Client: The target is a bacterial DUF4326 domain-containing protein.

Target sequence: MDVLKVELQNTLVDTNDSNLKKKALDKPIEVVNFYKIGKQIPEDGVYIGRANRNFNLTDSIFANPFPMKDQSEDERTRVITEYKDWFWKQMADKQISKQDLMTLAGKKLVCYCAKLRCHGDVLKETVELLMNNEAEFNNKVKQLQDNKNKVKP

Starting binder: QRPLTRAERAVFRFFFRQLRAVEPEMSRREALRYFRAFLREEVRAGILDPEQFRNWSLDERMQAATGFIVDRLERREAQ

Predicted structure:
Amino acid sequence: MDVLKVELQNTLVDTNDSNLKKKALDKPIEVVNFYKIGKQIPEDGVYIGRANRNFNLTDSIFANPFPMKDQSEDERTRVITEYKDWFWKQMADKQISKQDLMTLAGKKLVCYCAKLRCHGDVLKETVELLMNNEAEFNNKVKQLQDNKNKVKP
Amino acid sequence: QRPLTRAERAVFRFFFRQLRAVEPEMSRREALRYFRAFLREEVRAGILDPEQFRNWSLDERMQAATGFIVDRLERREAQ
Repeated sequence: MDVLKVELQNTLVDTNDSNLKKKALDKPIEVVNFYKIGKQIPEDGVYIGRANRNFNLTDSIFANPFPMKDQSEDERTRVITEYKDWFWKQMADKQISKQDLMTLAGKKLVCYCAKLRCHGDVLKETVELLMNNEAEFNNKVKQLQDNKNKVKP
Repeated sequence: QRPLTRAERAVFRFFFRQLRAVEPEMSRREALRYFRAFLREEVRAGILDPEQFRNWSLDERMQAATGFIVDRLERREAQ
């Protein structure tokens, strides 16, 4: 009974023909706080921070390379703004692929920051854009690639 | 309630400065209450060692301070 209902609903979802759309419908991406979840990376979690030897964590490819100088709102805005610009350039330069981004689908993004704004919010938005509107994602990447070719010093 | 050690005071000084950047009206006395609760839990769990904190990079210290600030916000909302 429950198994039959689940199988029918899974069949209906599969009619989308898009694995990317199916993942977006299955589970939302959530930014979570490392200290709040017991200072361990859960099975459904991805660490998105910089290296931290105190917890045997190595740099994530998703880490924000722009450290805050203090916890002020101005600094938080600066590092998030700089991260967003830098991260899109990484994708335009093919240093981060769609496959890399899709590893975050349905995952808990583990950082030090939630409830506070951070680069995890940028990652969530970017992956959700790829999942929900790949054409727009591709257009943004192409625009950045075209601008690089036009403005080469 | 025991006095903080020298190492613990150094951690508190850093954490308090960062907490005040988020909550400018936070008093030292109130911040110390939250710090003592946080320290008890983190030291007992073996996660924070105040004697080693000065050897941490600024980045690692800032990551821990973010954890303290979020813990403070969680405790405030639970009140």

Consultant: Every structure and binding effect discussed here is a computer prediction, not a measurement.

Client: The binder's Trp56, in a loop, hydrogen-bonds to target Asn54, and Ile69, in helix 4, rests against target Gln71. So if I introduce Trp56 to Asn and Ile69 to Lys, does binding go down?

Consultant: Yes, predicted binding drops sharply, and the mutant has no reliable bound position. Losing two hydrophobic side chains may be the cause, but their effects can't be separated. The starting binder remains the current lead.

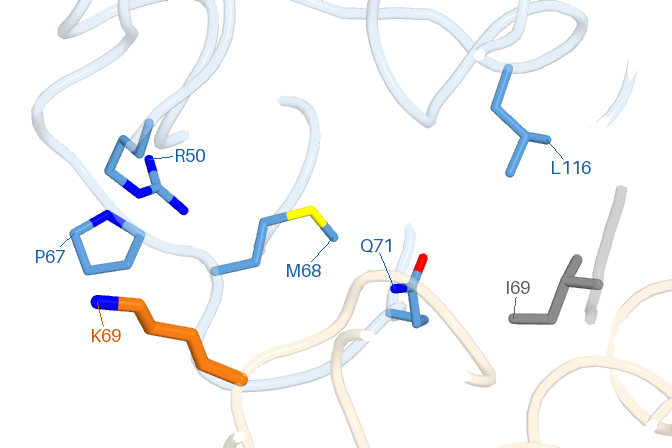
Ile69 to Lys, overlaid on the earlier pose, with the old side chain gray, the new one orange, and target residues including Gln71 and Leu116 blue. Only one of the repeated predictions is pictured each time, with dashes for its possible hydrogen bonds; some don't hold up in repeat predictions, and the text doesn't count them.

Client: In helix 4, Asp59 and Glu77 form salt bridges with target Arg50 and Lys115. Does binding get worse or better with Asp59 to Lys plus Glu77 to Arg?

Consultant: Much worse, most likely, and again no dependable complex emerges. Both substitutions put positive charge where the target is already positive, so repulsion is plausible.

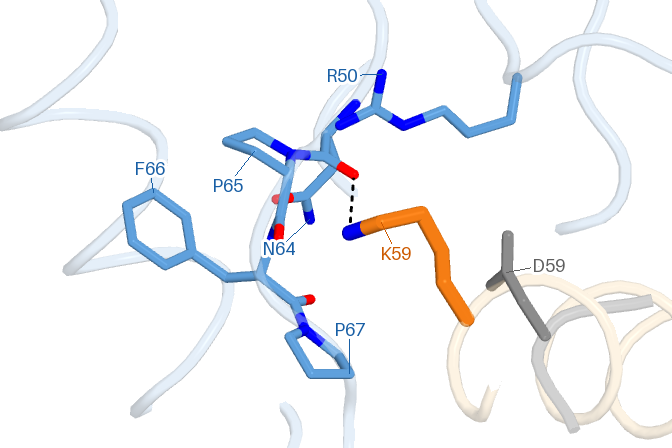
Asp59 to Lys, with target Arg50 and Pro67.

Client: How does binding shift, if at all, with only Ile69 to Thr, at that contact with target Gln71?

Consultant: It shifts downward in the prediction. Thr69 loses Gln71 and only grazes target Leu116. A smaller, more polar side chain probably suits this spot less well.

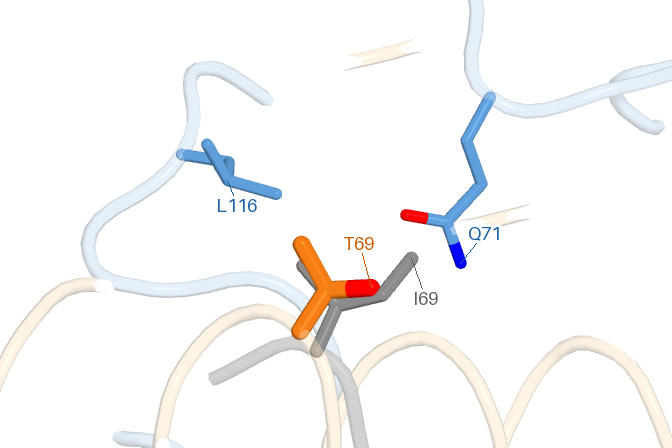
Ile69 to Thr, with target Gln71 and Leu116.

Client: Would Ile69 to Asp, in the same place, hurt the binder's grip?

Consultant: Yes, it would be expected to weaken binding. Asp69 hardly reaches target Gln71 and Leu116, and binder Met62 trades target Gln71 for Met68. A carboxylate is costly to shield from water, which may explain the decline.

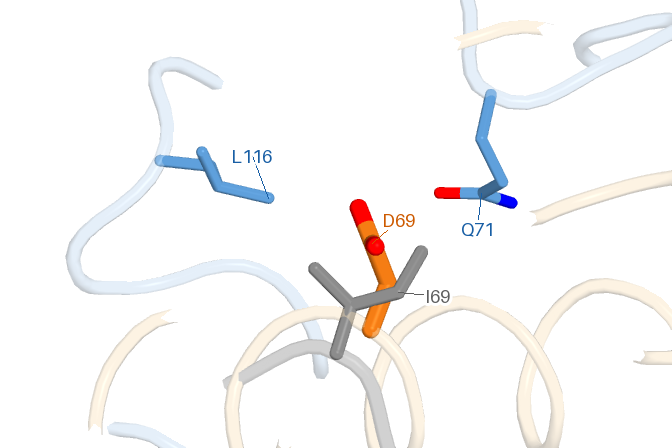
Ile69 to Asp, with target Gln71 and Leu116.

Client: Met62, in helix 4, lies against target Asp70 and Gln71, while Glu77 pairs with target Lys115. Do Met62 to Gln and Glu77 to Gln weaken the interaction?

Consultant: Yes, they weaken the modelled interaction. Gln62 hydrogen-bonds to target Gln71 and the Lys69 backbone, and Gln77 to Lys115. These bonds apparently don't repay the lost methionine packing, the lost salt bridge, or both.

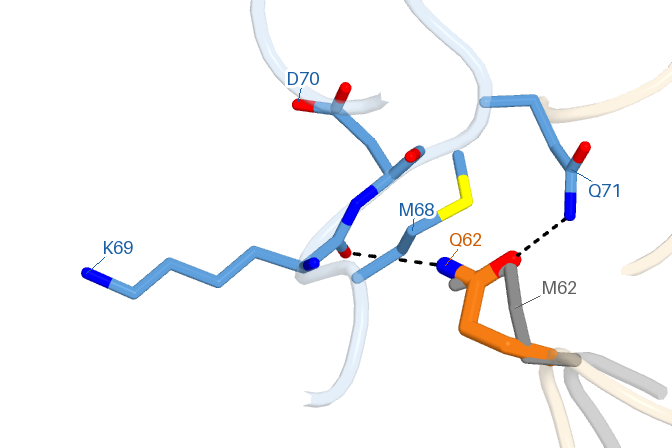
Met62 to Gln, with target Lys69, Asp70 and Gln71.

Client: Glu74, also in helix 4, makes a salt bridge with target Lys36. If I introduce Glu74 to Ala, does binding go down?

Consultant: Yes, computed binding drops. Ala74 just brushes Lys36. Binder Val70 and Leu73 gain contacts, but the missing charge pair seems to matter more.

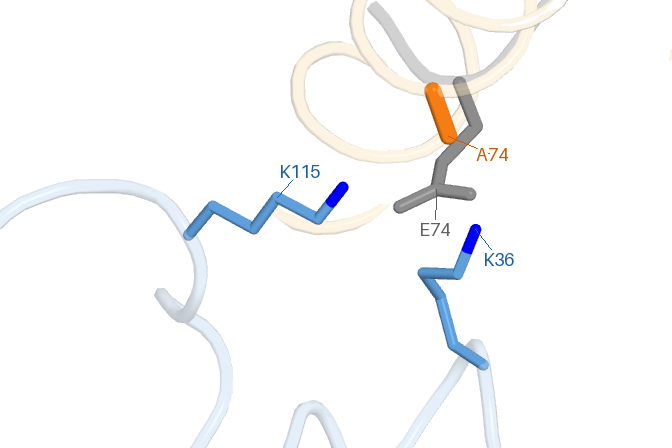
Glu74 to Ala, with target Lys36 and Lys115.

Client: Can you tell me whether binding gets worse or better with Asp59 to Glu, opposite target Arg50?

Consultant: Worse, most likely. The salt bridge survives, but binder Trp56 loses its hydrogen bond to target Asn54. The longer side chain may nudge the binder out of place, suggesting that reach matters as well as charge.

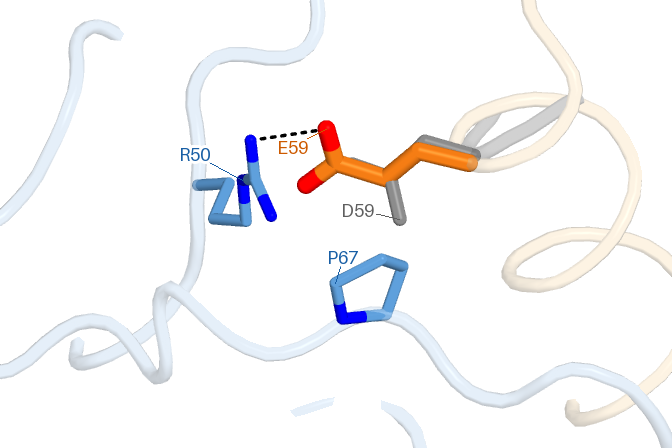
Asp59 to Glu, with target Arg50 and Pro67.

Client: Gln63, in helix 4, hydrogen-bonds to target Asn52 and leans on Tyr112. How does binding shift with Gln63 to Asn?

Consultant: It doesn't shift appreciably in the prediction. Asn63 keeps the Tyr112 contact without the hydrogen bond, so that bond looks dispensable. The substitution isn't kept.

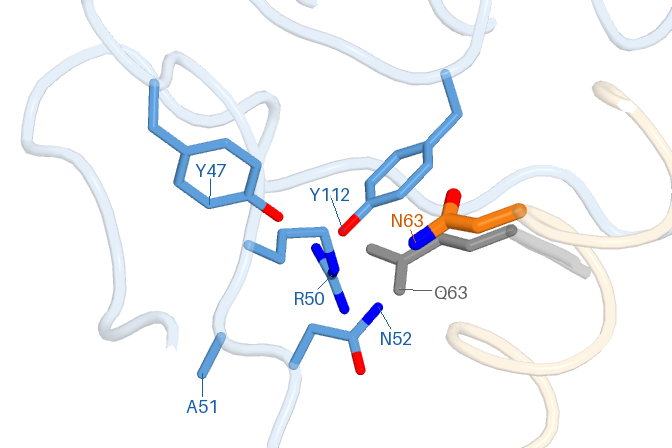
Gln63 to Asn, with target Asn52 and Tyr112.

Client: Nearby, Thr66 hydrogen-bonds to target Gln71 and touches Tyr112 and Cys113. Would Thr66 to Ile, together with Ile69 to Val at the neighbouring Gln71 contact, hurt the grip?

Consultant: No, predicted binding should hold steady. Ile66 meets the same three target residues without the hydrogen bond, while Val69 only skims target Leu116. Valine may be tolerated because it stays nonpolar, or Ile66 may compensate for it.

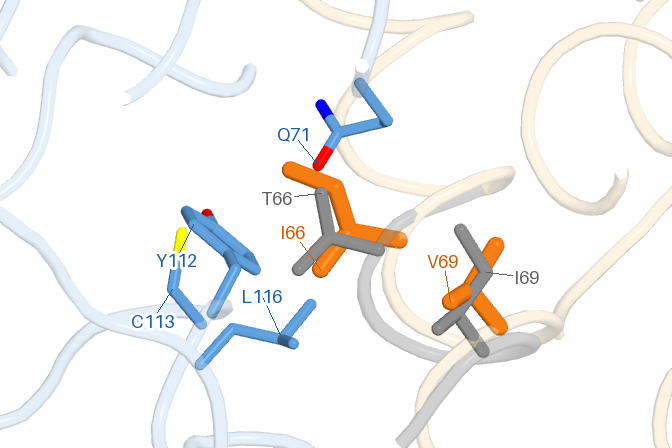
Thr66 to Ile and Ile69 to Val, with target Gln71, Tyr112, Cys113 and Leu116.

Client: Ala21, in helix 1, touches target Gln71 and Ser72. Does Ala21 to Gln, with Gln63 to Asp beside target Asn52 and Tyr112, weaken the interaction?

Consultant: No, the computed interaction is essentially unaffected. Gln21 hydrogen-bonds to the target backbone at Gln71 and Ser72, and Asp63 swaps the old contacts for a salt bridge with target Arg50. New polar contacts may only just repay the cost of displacing water.

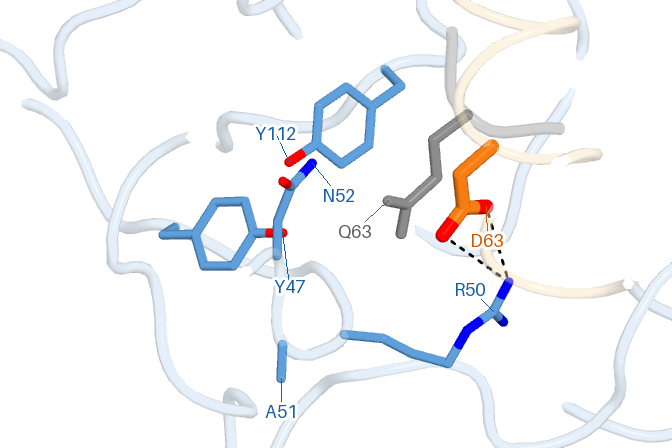
Gln63 to Asp, with target Arg50, Asn52 and Tyr112.

Client: So if I introduce Glu77 to Gln alone, at the salt bridge with target Lys115, does binding go down?

Consultant: No, it is predicted to hold steady, with Gln77 hydrogen-bonding to Lys115. That points to Met62 to Gln as the likely liability in the earlier pair. The current lead is still the starting binder.

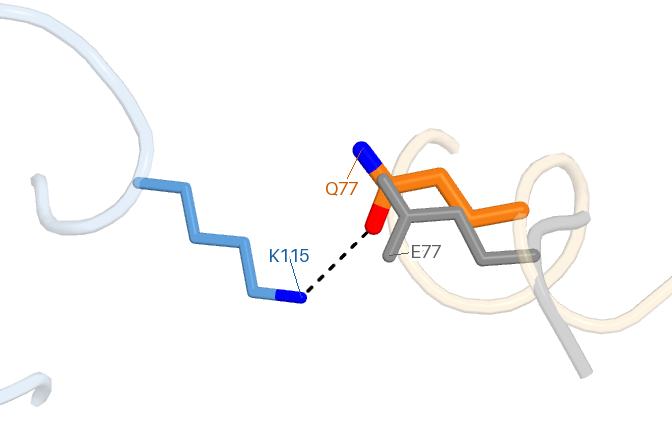
Glu77 to Gln, with target Lys115.

Client: Gly67, in helix 4, scarcely reaches target Tyr35 and Tyr112. Is binding worse or better with Gly67 to Ala plus Gln63 to Asn, beside target Asn52 and Tyr112?

Consultant: Better, most likely, and this mutant becomes the current lead. Ala67 settles against Tyr35, while Asn63 stays on Tyr112. Since Asn63 alone makes little difference, the alanine probably supplies the gain. Its methyl group offers the aromatic ring a surface, and alanine also favors a helix more than glycine does.

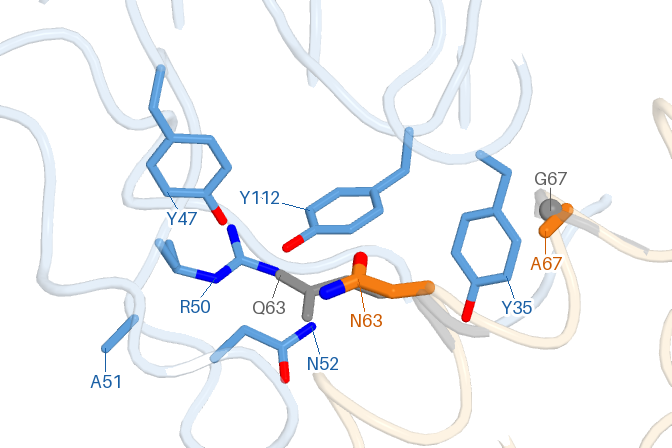
Gln63 to Asn and Gly67 to Ala, with target Tyr35, Asn52 and Tyr112.

Client: Ala64, in the same helix, makes only glancing contact with target Tyr35. How does binding shift, if at all, with Ala64 to Leu?

Consultant: Modelled binding doesn't really shift. Leu64 does lie against Tyr35, but more contact there seems to add little, so Ala64 stays.

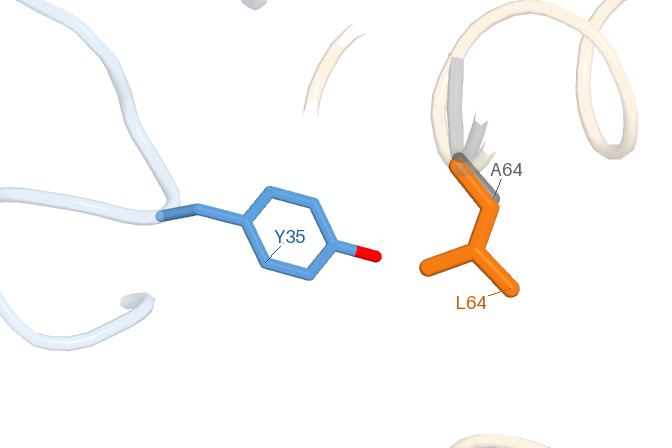
Ala64 to Leu, with target Tyr35.

Client: Gln18, in helix 1, sits against target Asp70 and Gln71 and hydrogen-bonds to the Gln71 backbone. Would Gln18 to Glu hurt the grip?

Consultant: No, binding is expected to hold steady. Glu18 keeps the same modelled contacts, perhaps because its shape is so similar. The current lead is unchanged.

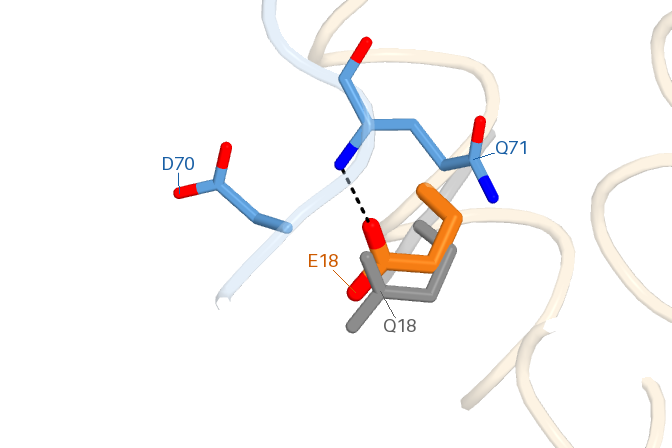
Gln18 to Glu, with target Asp70 and Gln71.

Client: Asp59 pairs with target Arg50, and its neighbour Glu60 makes a salt bridge and a backbone hydrogen bond with target Arg53. Do Asp59 to Gln and Glu60 to Ile weaken the interaction?

Consultant: Yes, they greatly weaken the predicted interaction. Gln59 still hydrogen-bonds to Arg50, but Ile60 finds no lasting partner. Removing both charges facing these arginines is the likely cause, though neither substitution can be singled out.

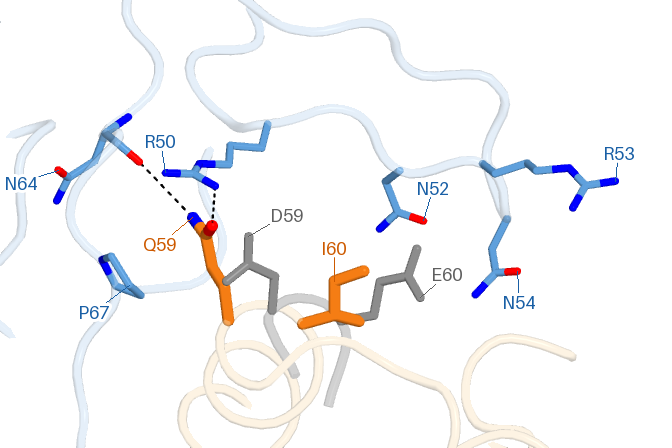
Asp59 to Gln and Glu60 to Ile, with target Arg50 and Arg53.

Client: If I introduce Gln18 to Met, where the binder meets target Asp70 and Gln71, does binding go down?

Consultant: Yes, it drops in the prediction. Met18 touches both residues but loses the hydrogen bond to the Gln71 backbone. Glutamine and glutamate both make that bond, so it probably matters.

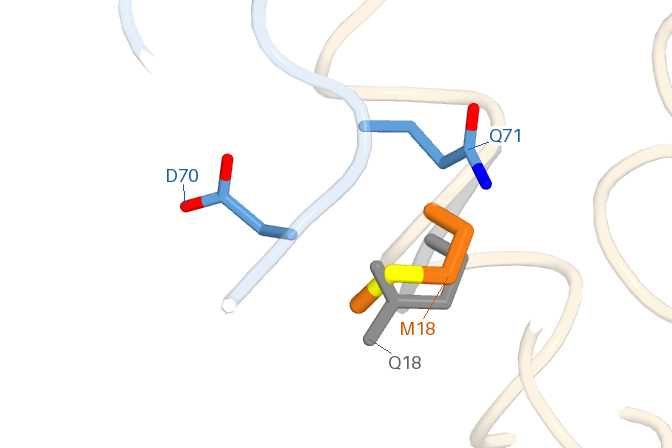
Gln18 to Met, with target Asp70 and Gln71.

Client: Val22, in helix 1, touches target Gln71. Can you tell me whether binding gets worse or better with Val22 to Tyr?

Consultant: Better, most likely, making this mutant the current lead. Tyr22 keeps Gln71 and also reaches target Glu73 and Leu116. The larger ring plausibly spans two target segments that valine is too short to join.

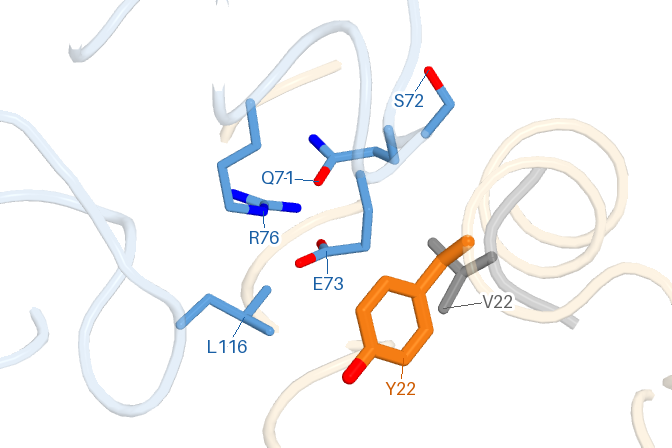
Val22 to Tyr, with target Gln71, Glu73 and Leu116.

Client: Arg61, in helix 4, has no persistent contact with the target. How does binding shift with Arg61 to Lys?

Consultant: It doesn't shift noticeably in the prediction. Lys61 has no regular partner either and keeps the charge, which probably explains why. Arg61 stays.

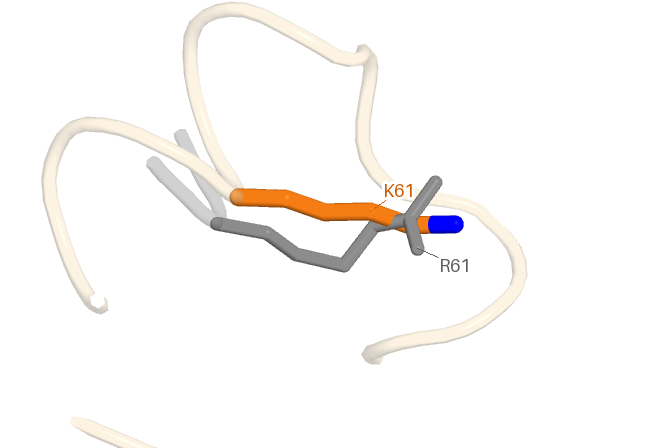
Arg61 to Lys, with no target residue close enough to show.

Client: Which design comes out best overall?

Consultant: The one carrying Val22 to Tyr, Gln63 to Asn and Gly67 to Ala. It is predicted to bind far better than the starting binder, and its interface is modelled with confidence.

Final binder: QRPLTRAERAVFRFFFRQLRAYEPEMSRREALRYFRAFLREEVRAGILDPEQFRNWSLDERMNAATAFIVDRLERREAQ

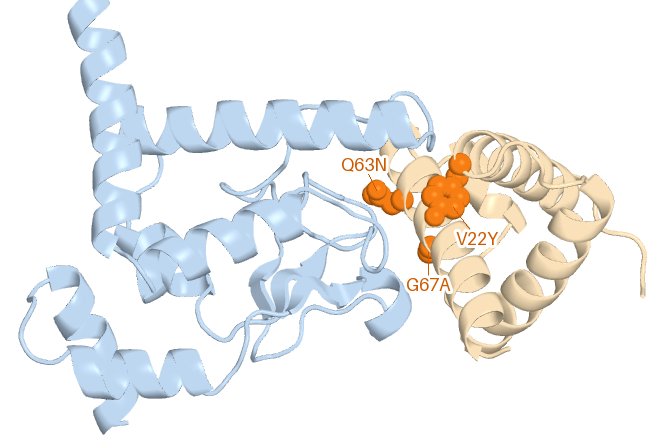
The whole final complex, with the target pale blue, the binder pale orange, and side chains that differ from the start as orange spheres.

Client: What does this target want from a binder?

Consultant: The predictions favor an acidic helix 4 facing the target's positive residues, especially Asp59 against target Arg50 and Glu74 against target Lys36. Binder Asp71 also pairs with Lys36, while position 77, opposite target Lys115, accepts neutral glutamine.

Between those charges, they favor nonpolar packing: Met62 and Ile69 against target Gln71, Ala67 against target Tyr35, and Ile69, Val70 and Leu73 around target Leu116. Binder positions 63, 64 and 66 appear more forgiving. From helix 1, they favor a side chain at 18 that hydrogen-bonds to the target's Gln71 backbone, and a tyrosine at 22 that reaches target Glu73 and Leu116.

They argue against reversing the charges at binder positions 59 and 77 together, neutralizing 59 and 60 together, lengthening Asp59 or trimming Glu74 to alanine. They also disfavor methionine at 18, polar residues at 69 and probably glutamine at 62. Both predicted gains come with enlarging a small side chain to meet nearby target surface, though Leu64 shows that extra contact doesn't always help.